Mutating a nanobody against a bacterial nucleotidyltransferase domain protein

The target is a bacterial nucleotidyltransferase domain-containing protein, or possibly one domain of it. Its site combines a helical stretch and the adjoining loop with a strand and loop near the C-terminus.

Target sequence: MIKKNENPSNGLSQDDKESIVRILLEQKTIEKILLFGSRARKDYKSTSDIDIAIVDAQWTDRDINLAKDALEEKIKTPLKIDLVNYHGLKNERLKQHILGDGQVLYDSRKNP

Starting design, a nanobody of 112 residues: EVQLVESGGGLVQAGGSLRLSCVASGIGASINYMAWYRQPPGNERDWVATIVNGYTFYADSVKGRFTVSRDNAKNTLYLQMNSLEPEDTATYYCWDFRRKIWGQGTLVTVSS

The two are predicted to dock like this:
């Protein structure tokens, strides 16, 4: 059995990262996508959720819900993906945590 | 009304190369948010590649062999297919994932 490469610092395989980013970008233009939570802090368990923040002022709650549906339909990983709208969050402590600990999965202002 | 027309398919021996074209036409036509899919005989359509915002994404089965490119002046999307294998035999479709428009398809047959 050949095991796919994983990023040992967050437990997210390159294939899973690329699939998440692709599926999200197919929904709507995004300024930045961040991985946050235990996987970004390197204190995750193998069963930990994949916590993703969309950072784009034009995203709405409806956009998040449609993107969640697309991820659930298309992604292969059995792990739960928790998708949040950064600018829509009311909890300032969580917002600072996302920015402080987050790993950048995609940034529209960086060259591909 | 926007239309997508694929071309460039044909019969090729294993190890060979083909370049597929997808021309977008009509008022408002563009090739900014596009994907290639393929449908092997008797099977479902499978994702092949996506291009968005200068970023490209490829299915594992085609990475390193297939390349997407664009000619914006001609509103044409290309799929360069190298090192073709019999398993690449399929009808290839371009897909505008923002407008939700499929092309009509172009058949690629790879013989051993």
């Amino acid at each position: 059995m050949i095991k796919k490469n994983e990023n040992p610092s967050n437990g997210l395989s390159q294939d899973d990262k690329e699939s998440i980013v692709r599926i999200l970008l197919e929904q709507k233009t995004i300024e930045k996508i961040l991985l946050f939570g235990s996987r970004a802090r390197k204190d995750y368990k193998s069963t930990s959720d994949i916590d993703i923040a969309i950072v784009d002022a034009q995203w709405t709650d409806r956009d998040i819900n449609l993107a969640k549906d697309a991820l659930e339909e298309k992604i292969k990983t059995p792990l739960k993906i928790d998708l949040v709208n950064y600018h829509g969050l009311k909890n300032e402590r969580l917002k600072q945590h996302i920015l402080g600990d987050g790993q950048v999965l995609y940034d529209s202002r960086k060259n591909p | 009304e926007v239309q997508l027309v694929e071309s460039g398919g044909g019969l090729v021996q294993a190890g060979g190369s083909l370049r597929l074209s997808c021309v977008a036409s009509g008022i408002g036509a563009s090739i900014n948010y596009m994907a290639w899919y393929r449908q092997p005989p008797g099977n479902e359509r499978d994702w092949v590649a996506t291009i968005v915002n200068g970023y490209t994404f490829y299915a594992d089965s085609v990475k390193g062999r297939f390349t997407v490119s664009r000619d914006n002046a001609k509103n044409t999307l290309y799929l360069q297919m190298n090192s073709l294998e019999p398993e690449d035999t399929a009808t290839y479709y371009c897909w505008d994932f923002r407008r939700k428009i499929w092309g009509q398809g172009t058949l690629v047959t790879v013989s051993s």

All structures and binding outcomes here are computed predictions, and none is measured in an assay. Residues are numbered sequentially along each chain, not by an antibody scheme.

On the target, the helical part of the site presents D15, E18, V21, R22, L25, E26 and Q27, followed by K28 and T29 in a loop. Y106 and D107 lie on the strand, and S108, K110, N111 and P112 in the terminal loop. Each step mutates the best design so far, initially the starting design.

Step 1 is T50N, in CDR2. Benchmarked against the starting design, the variant ranks far lower for predicted binding. The binder's T50 rests against target R22 and E26 and hydrogen bonds to E26, whereas the asparagine variant cannot be placed reliably on the target. Asparagine can also donate a hydrogen bond, so the difficulty may be its longer reach and different shape. T50 stays.

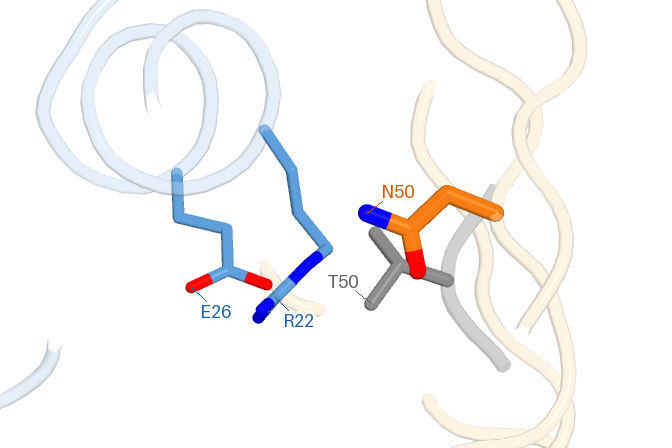
T50N beside target R22 and E26, with the old side chain in gray, the new one in orange and target residues in blue. These views use one predicted model apiece and draw its polar contacts as dashes; only those that persist from model to model count as bonds in the text.

Step 2 is Y55R, in CDR2. This variant should bind the target more tightly than the starting design, according to the prediction. The tyrosine lies against target Y106, N111 and P112 and hydrogen bonds to the backbone of K110. The arginine only grazes target V21, Y106 and P112, so the contacts do not explain the gain. Y55R is carried forward.

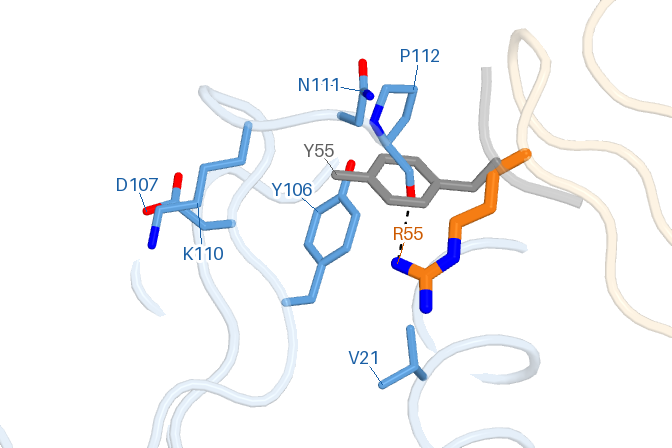
Y55R with target V21, Y106, K110, N111 and P112.

Step 3 is T50H. Modeling suggests that the binder loses much of its affinity. The threonine's contacts with target R22 and E26 give way to an uncertain binding arrangement, perhaps because an imidazole ring is too bulky to fit beside those side chains. The mutation is dropped.

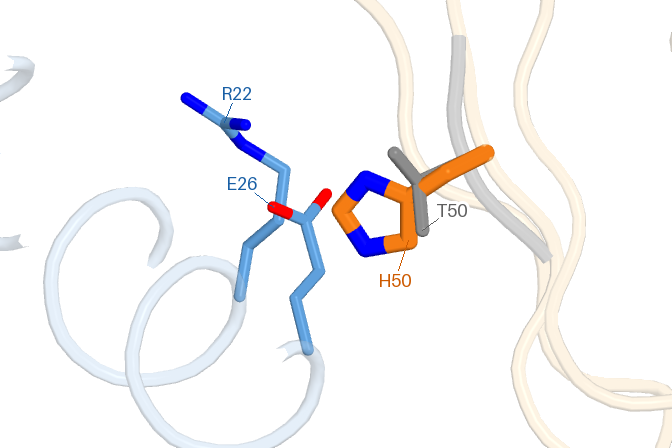
T50H overlaid on the earlier pose, with target R22 and E26.

Step 4 is F97V, in CDR3. The variant's predicted affinity appears far lower than that of the best design so far. The binder's F97 leans on target E26, and with valine no dependable complex emerges. A short, branched side chain probably cannot cover the glutamate as the ring does. F97 is kept.

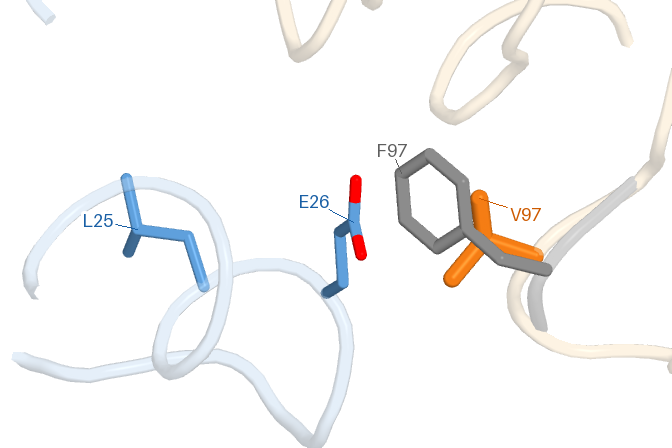
F97V overlaid on the earlier pose, with target L25 and E26.

Step 5 is R98G, in CDR3. Set against the best design so far, the variant ranks far lower for predicted binding. The binder's R98 hydrogen bonds to the backbone of target L25 and lies along K28, where the helix runs into the loop. The glycine variant has no clear placement, plausibly because it removes the side chain and loosens CDR3. It is set aside.

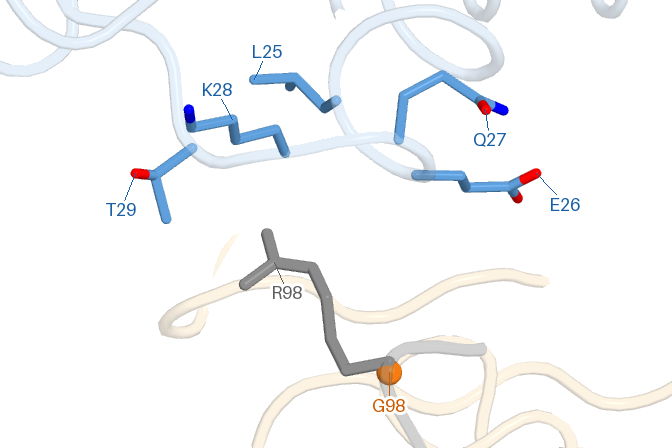
R98G with target residues L25 through T29.

Step 6 pairs F97I with R98G. The variant is expected to bind far less tightly than the best design so far. The original pair touches target L25, E26 and K28, while the mutated binder finds no convincing position. R98G alone already gives a large loss, so the effect of isoleucine cannot be read here. Neither is kept.

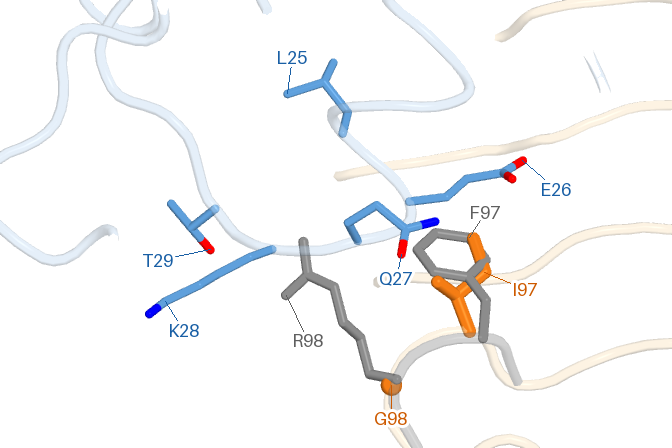
F97I and R98G overlaid on the earlier pose, with target L25 through T29.

Step 7 is F57E, in CDR2. Modeling points to a large loss of affinity. The binder's F57 covers target V21 and R22 on the helix, and with glutamate the complex becomes uncertain. Although a carboxylate could in principle pair with R22, this patch seems to favor a broad nonpolar face over the valine and the arginine's stem. F57 remains.

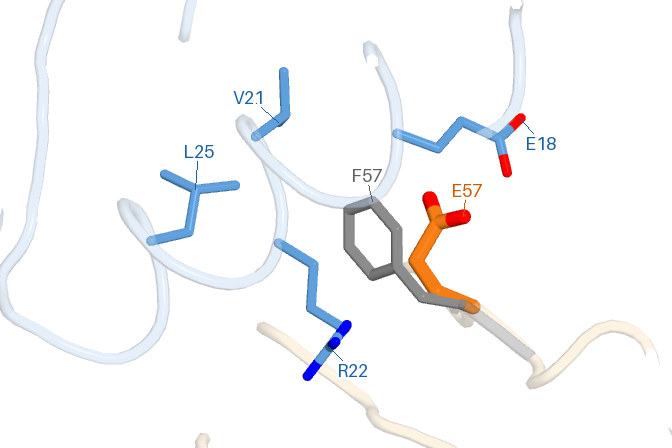
F57E overlaid on the earlier pose, with target E18, V21, R22 and L25.

Step 8 combines Y33N in CDR1 with N53P in CDR2. The computed affinity seems about the same as that of the best design so far. Position 33 has no persistent target contact before or after. The binder's N53 brushes target P112, whereas P53 makes a backbone hydrogen bond to target Y106. That new bond comes with no evident net benefit, and the pair is not carried forward.

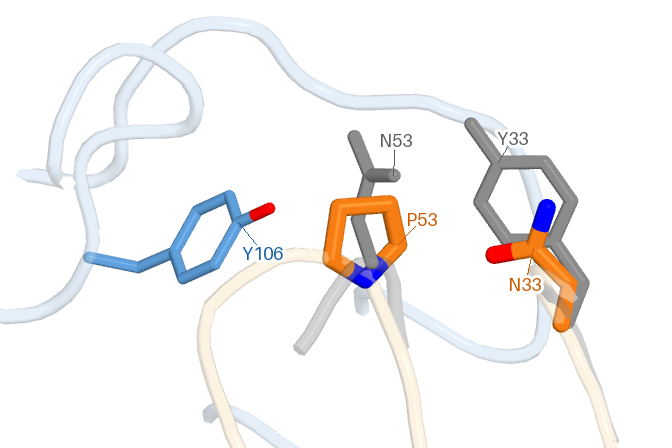
N53P and Y33N with target Y106, the old binder overlaid on the new pose.

Step 9 is T50S. Compared with the best design so far, the variant ranks lower for predicted binding. Serine keeps the hydrogen bond to target E26 and the contact with R22, but no longer packs against E26. The loss is milder than with asparagine or histidine, which suggests that a small hydroxyl side chain fits here and that threonine's methyl group adds useful packing. T50 stays.

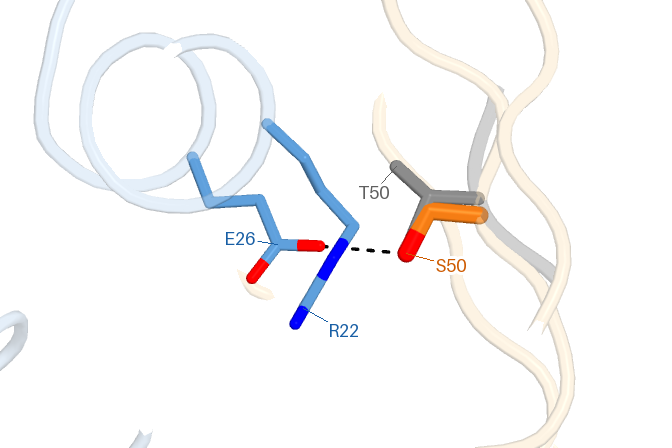
T50S with target R22 and E26.

Step 10 is R98T. By prediction, this variant should bind much less tightly than the best design so far. Threonine makes no lasting contact where arginine reaches target L25 and K28, probably because it is too short. Elsewhere, the salt bridge from the binder's framework K63 to target D15 also disappears. The mutation is dropped.

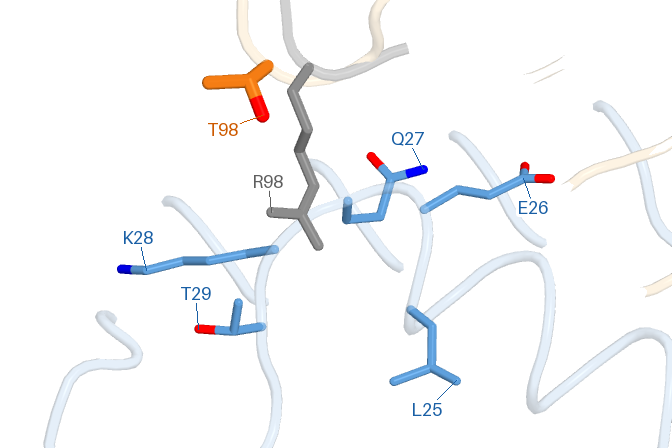
R98T with target residues L25 through T29.

Step 11 pairs F57W with F97Y. Modeling suggests that affinity falls sharply. The phenylalanines contact target V21, R22 and E26, and with the larger rings the binder has no trustworthy position on the target. Either site may lack room for extra bulk or a polar group, but this step cannot separate them. Both phenylalanines stay.

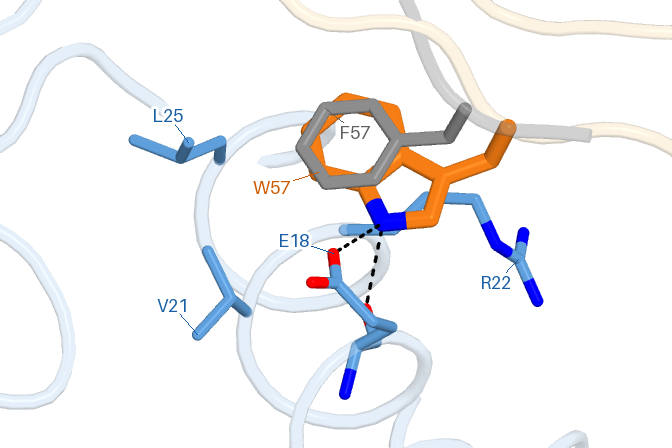
F57W with target E18, V21, R22 and L25.

Step 12 is V52Y, in CDR2. Predicted affinity looks far lower than that of the best design so far. The binder's V52 makes a nonpolar contact with target L25, while the tyrosine variant yields no well-defined complex. A large phenol ring likely crowds a spot that suits a compact side chain. V52 is kept.

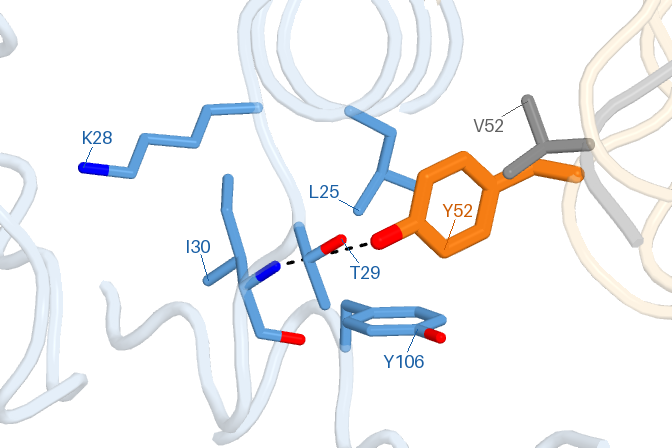
V52Y with target L25, K28, T29, I30 and Y106.

Step 13 is R98Y. Benchmarked against the best design so far, the variant ranks higher for predicted binding. Tyrosine preserves the hydrogen bond to the backbone of target L25, adds one to the backbone of T29, and extends the packing from K28 to E26, Q27 and T29. The binder's Y33 also comes to rest on target T29. A rigid ring with a polar tip may fit the end of the helix better than a flexible arginine, and it removes a positive charge beside target K28. R98Y is carried forward alongside Y55R.

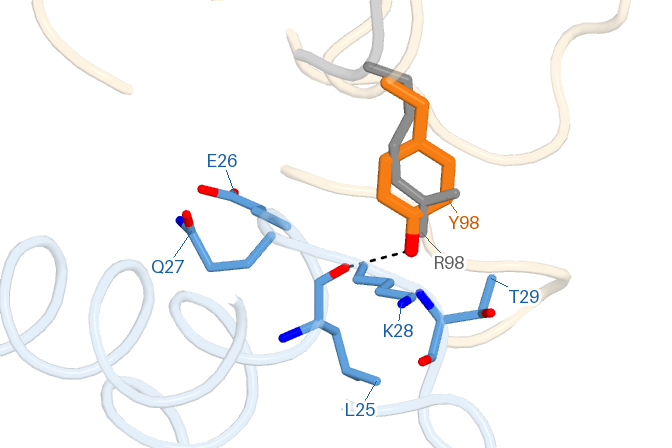
R98Y with target residues L25 through T29.

Step 14 combines Y33S with R55Y, which restores the starting residue at 55. The variant is expected to bind more tightly than the best design so far. S33 gives up the contact with target T29. Y55 lies against target Y106 and P112, as R55 does by this stage, and recovers the hydrogen bond to the backbone of K110. Elsewhere, the binder's N53 gains a hydrogen bond to target Y106, while F57 loses contact with target L25 and Y98 with target Q27. The binder may be settling toward the target's C-terminal segment, but neither mutation can be credited alone. Both are carried forward.

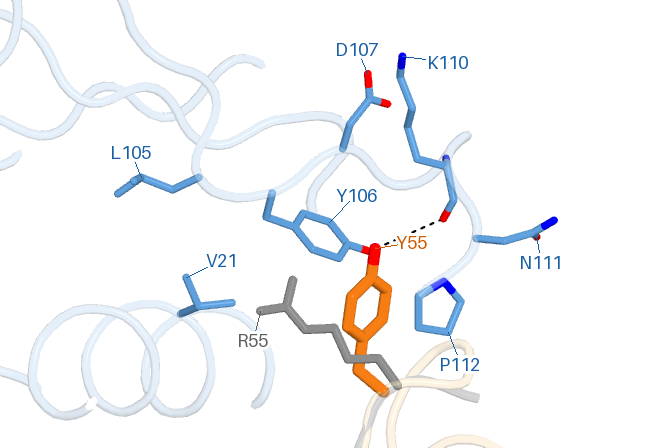
R55Y with target V21, Y106, K110, N111 and P112.

Step 15 pairs F57L with Y98L. In the model, the binder loses a great deal of affinity. Beforehand, F57 covers target E18, V21 and R22, and Y98 engages target K28, T29 and the backbone of L25. With the leucines, the binder's placement is unresolved. Leucine offers neither a flat ring nor a side-chain hydrogen bond, and either lack could matter. The pair is discarded.

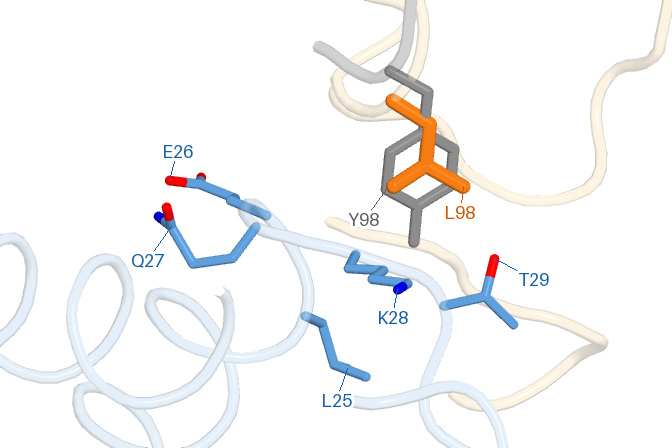
Y98L with target residues L25 through T29.

Step 16 is S30N, in CDR1. Predicted affinity is seemingly about level with that of the best design so far. Neither serine nor asparagine stays in contact with the target, consistent with a polar swap outside the interface. S30 is retained.

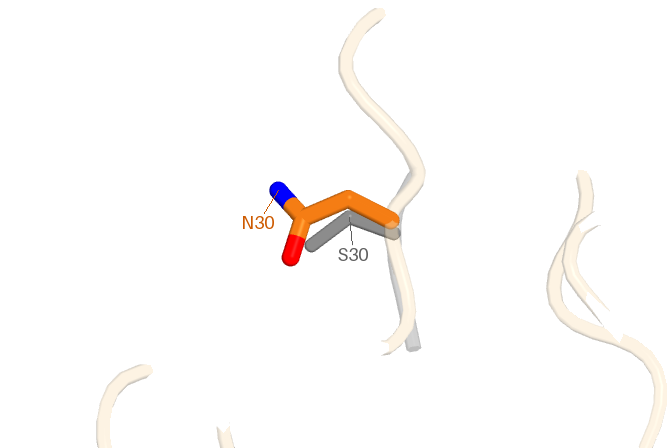
S30N, with no target residue near enough to be drawn.

Step 17 is F57L alone. Next to the best design so far, it ranks far lower for predicted binding. Leucine still touches target E18 and R22 but loses V21. The binder's T50 also loses its packing on target R22 and E26 and its hydrogen bond to E26, although Y55 gains a contact with target N111. The phenyl ring thus appears to help seat neighboring CDR2 residues on the helix, and its loss could be enough to account for step 15. F57 stays.

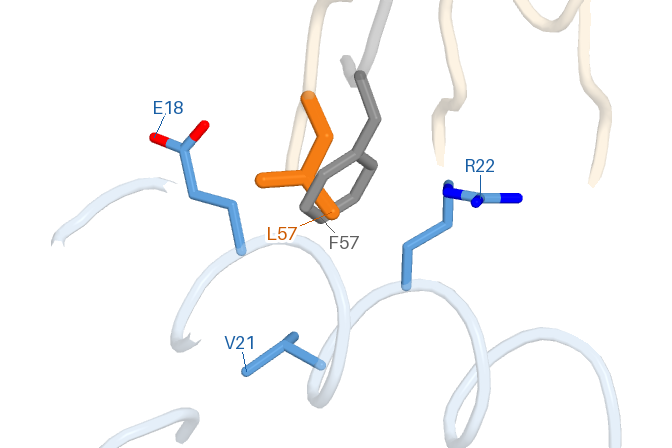
F57L with target E18, V21 and R22.

Step 18 combines Y55R with Y98D. As modeled, the variant should bind far less tightly than the best design so far. The tyrosines hydrogen bond to the target backbone at K110 and L25, and without them no reliable complex is found. Since R55 is compatible with Y98 in step 13, the short, negative aspartate near target E26 is the likelier cause, though it is not tested alone. Neither is kept.

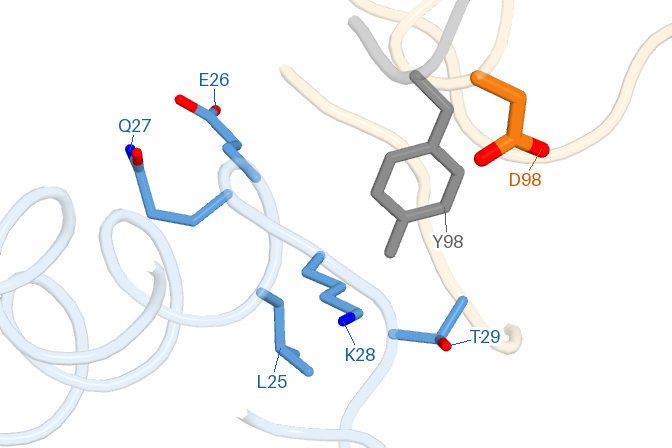
Y98D overlaid on the earlier pose, with target L25 through T29.

Step 19 pairs T50R with Y98T. Modeling suggests a steep drop in affinity. The contacts of T50 with target R22 and E26, and of Y98 with target L25, K28 and T29, give way to an ill-defined complex. Larger residues at 50 and threonine at 98 each fare poorly in earlier steps, so both mutations may contribute. Both are dropped.

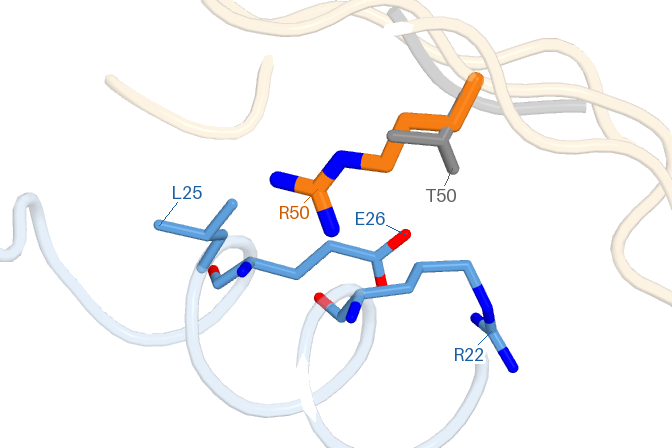
T50R overlaid on the earlier pose, with target R22, L25 and E26.

The best design overall comes from step 14. It differs from the start by Y33S and R98Y, ranks far higher for predicted binding, and has a confidently modeled interface.

Final sequence: EVQLVESGGGLVQAGGSLRLSCVASGIGASINSMAWYRQPPGNERDWVATIVNGYTFYADSVKGRFTVSRDNAKNTLYLQMNSLEPEDTATYYCWDFYRKIWGQGTLVTVSS

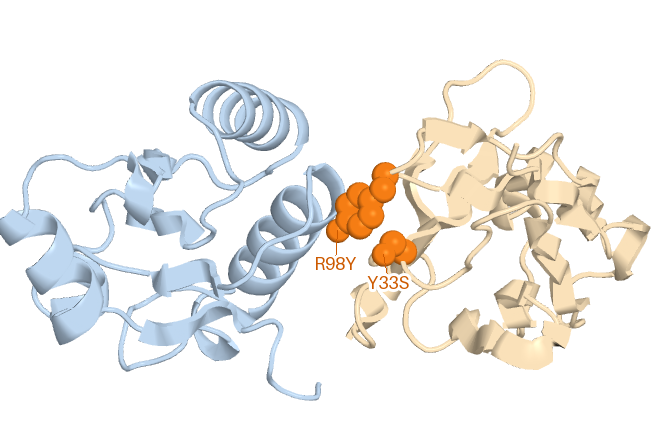
The whole final complex, with the target in pale blue, the binder in pale orange and the side chains that differ from the start as orange spheres.

The predictions favor a binder that fits the target helix closely. In CDR2, that means a small hydroxyl side chain at 50, preferably threonine, for target R22 and E26, a compact valine at 52 for target L25, and phenylalanine at 57 across target E18, V21 and R22. In CDR3, they favor phenylalanine at 97 against target E26, and a long side chain able to hydrogen bond at 98, where tyrosine does better than arginine. Framework W47 rests on target R22 and K63 forms salt bridges with target D15 and E18, while the binder's D60 sits near the like charge of D15. None of these framework positions is tested.

At the target's C-terminal segment, the favored design uses N53 to hydrogen bond with target Y106 and the backbone of S108, and Y55 to engage target Y106, P112 and the backbone of K110. The preference at 55 is less settled, since arginine does better in the starting context and tyrosine returns only together with S33. Positions 30 and 33 appear tolerant. The predictions argue against larger residues at 50 or 52, replacing the phenylalanine at 57 or 97, and short side chains at 98.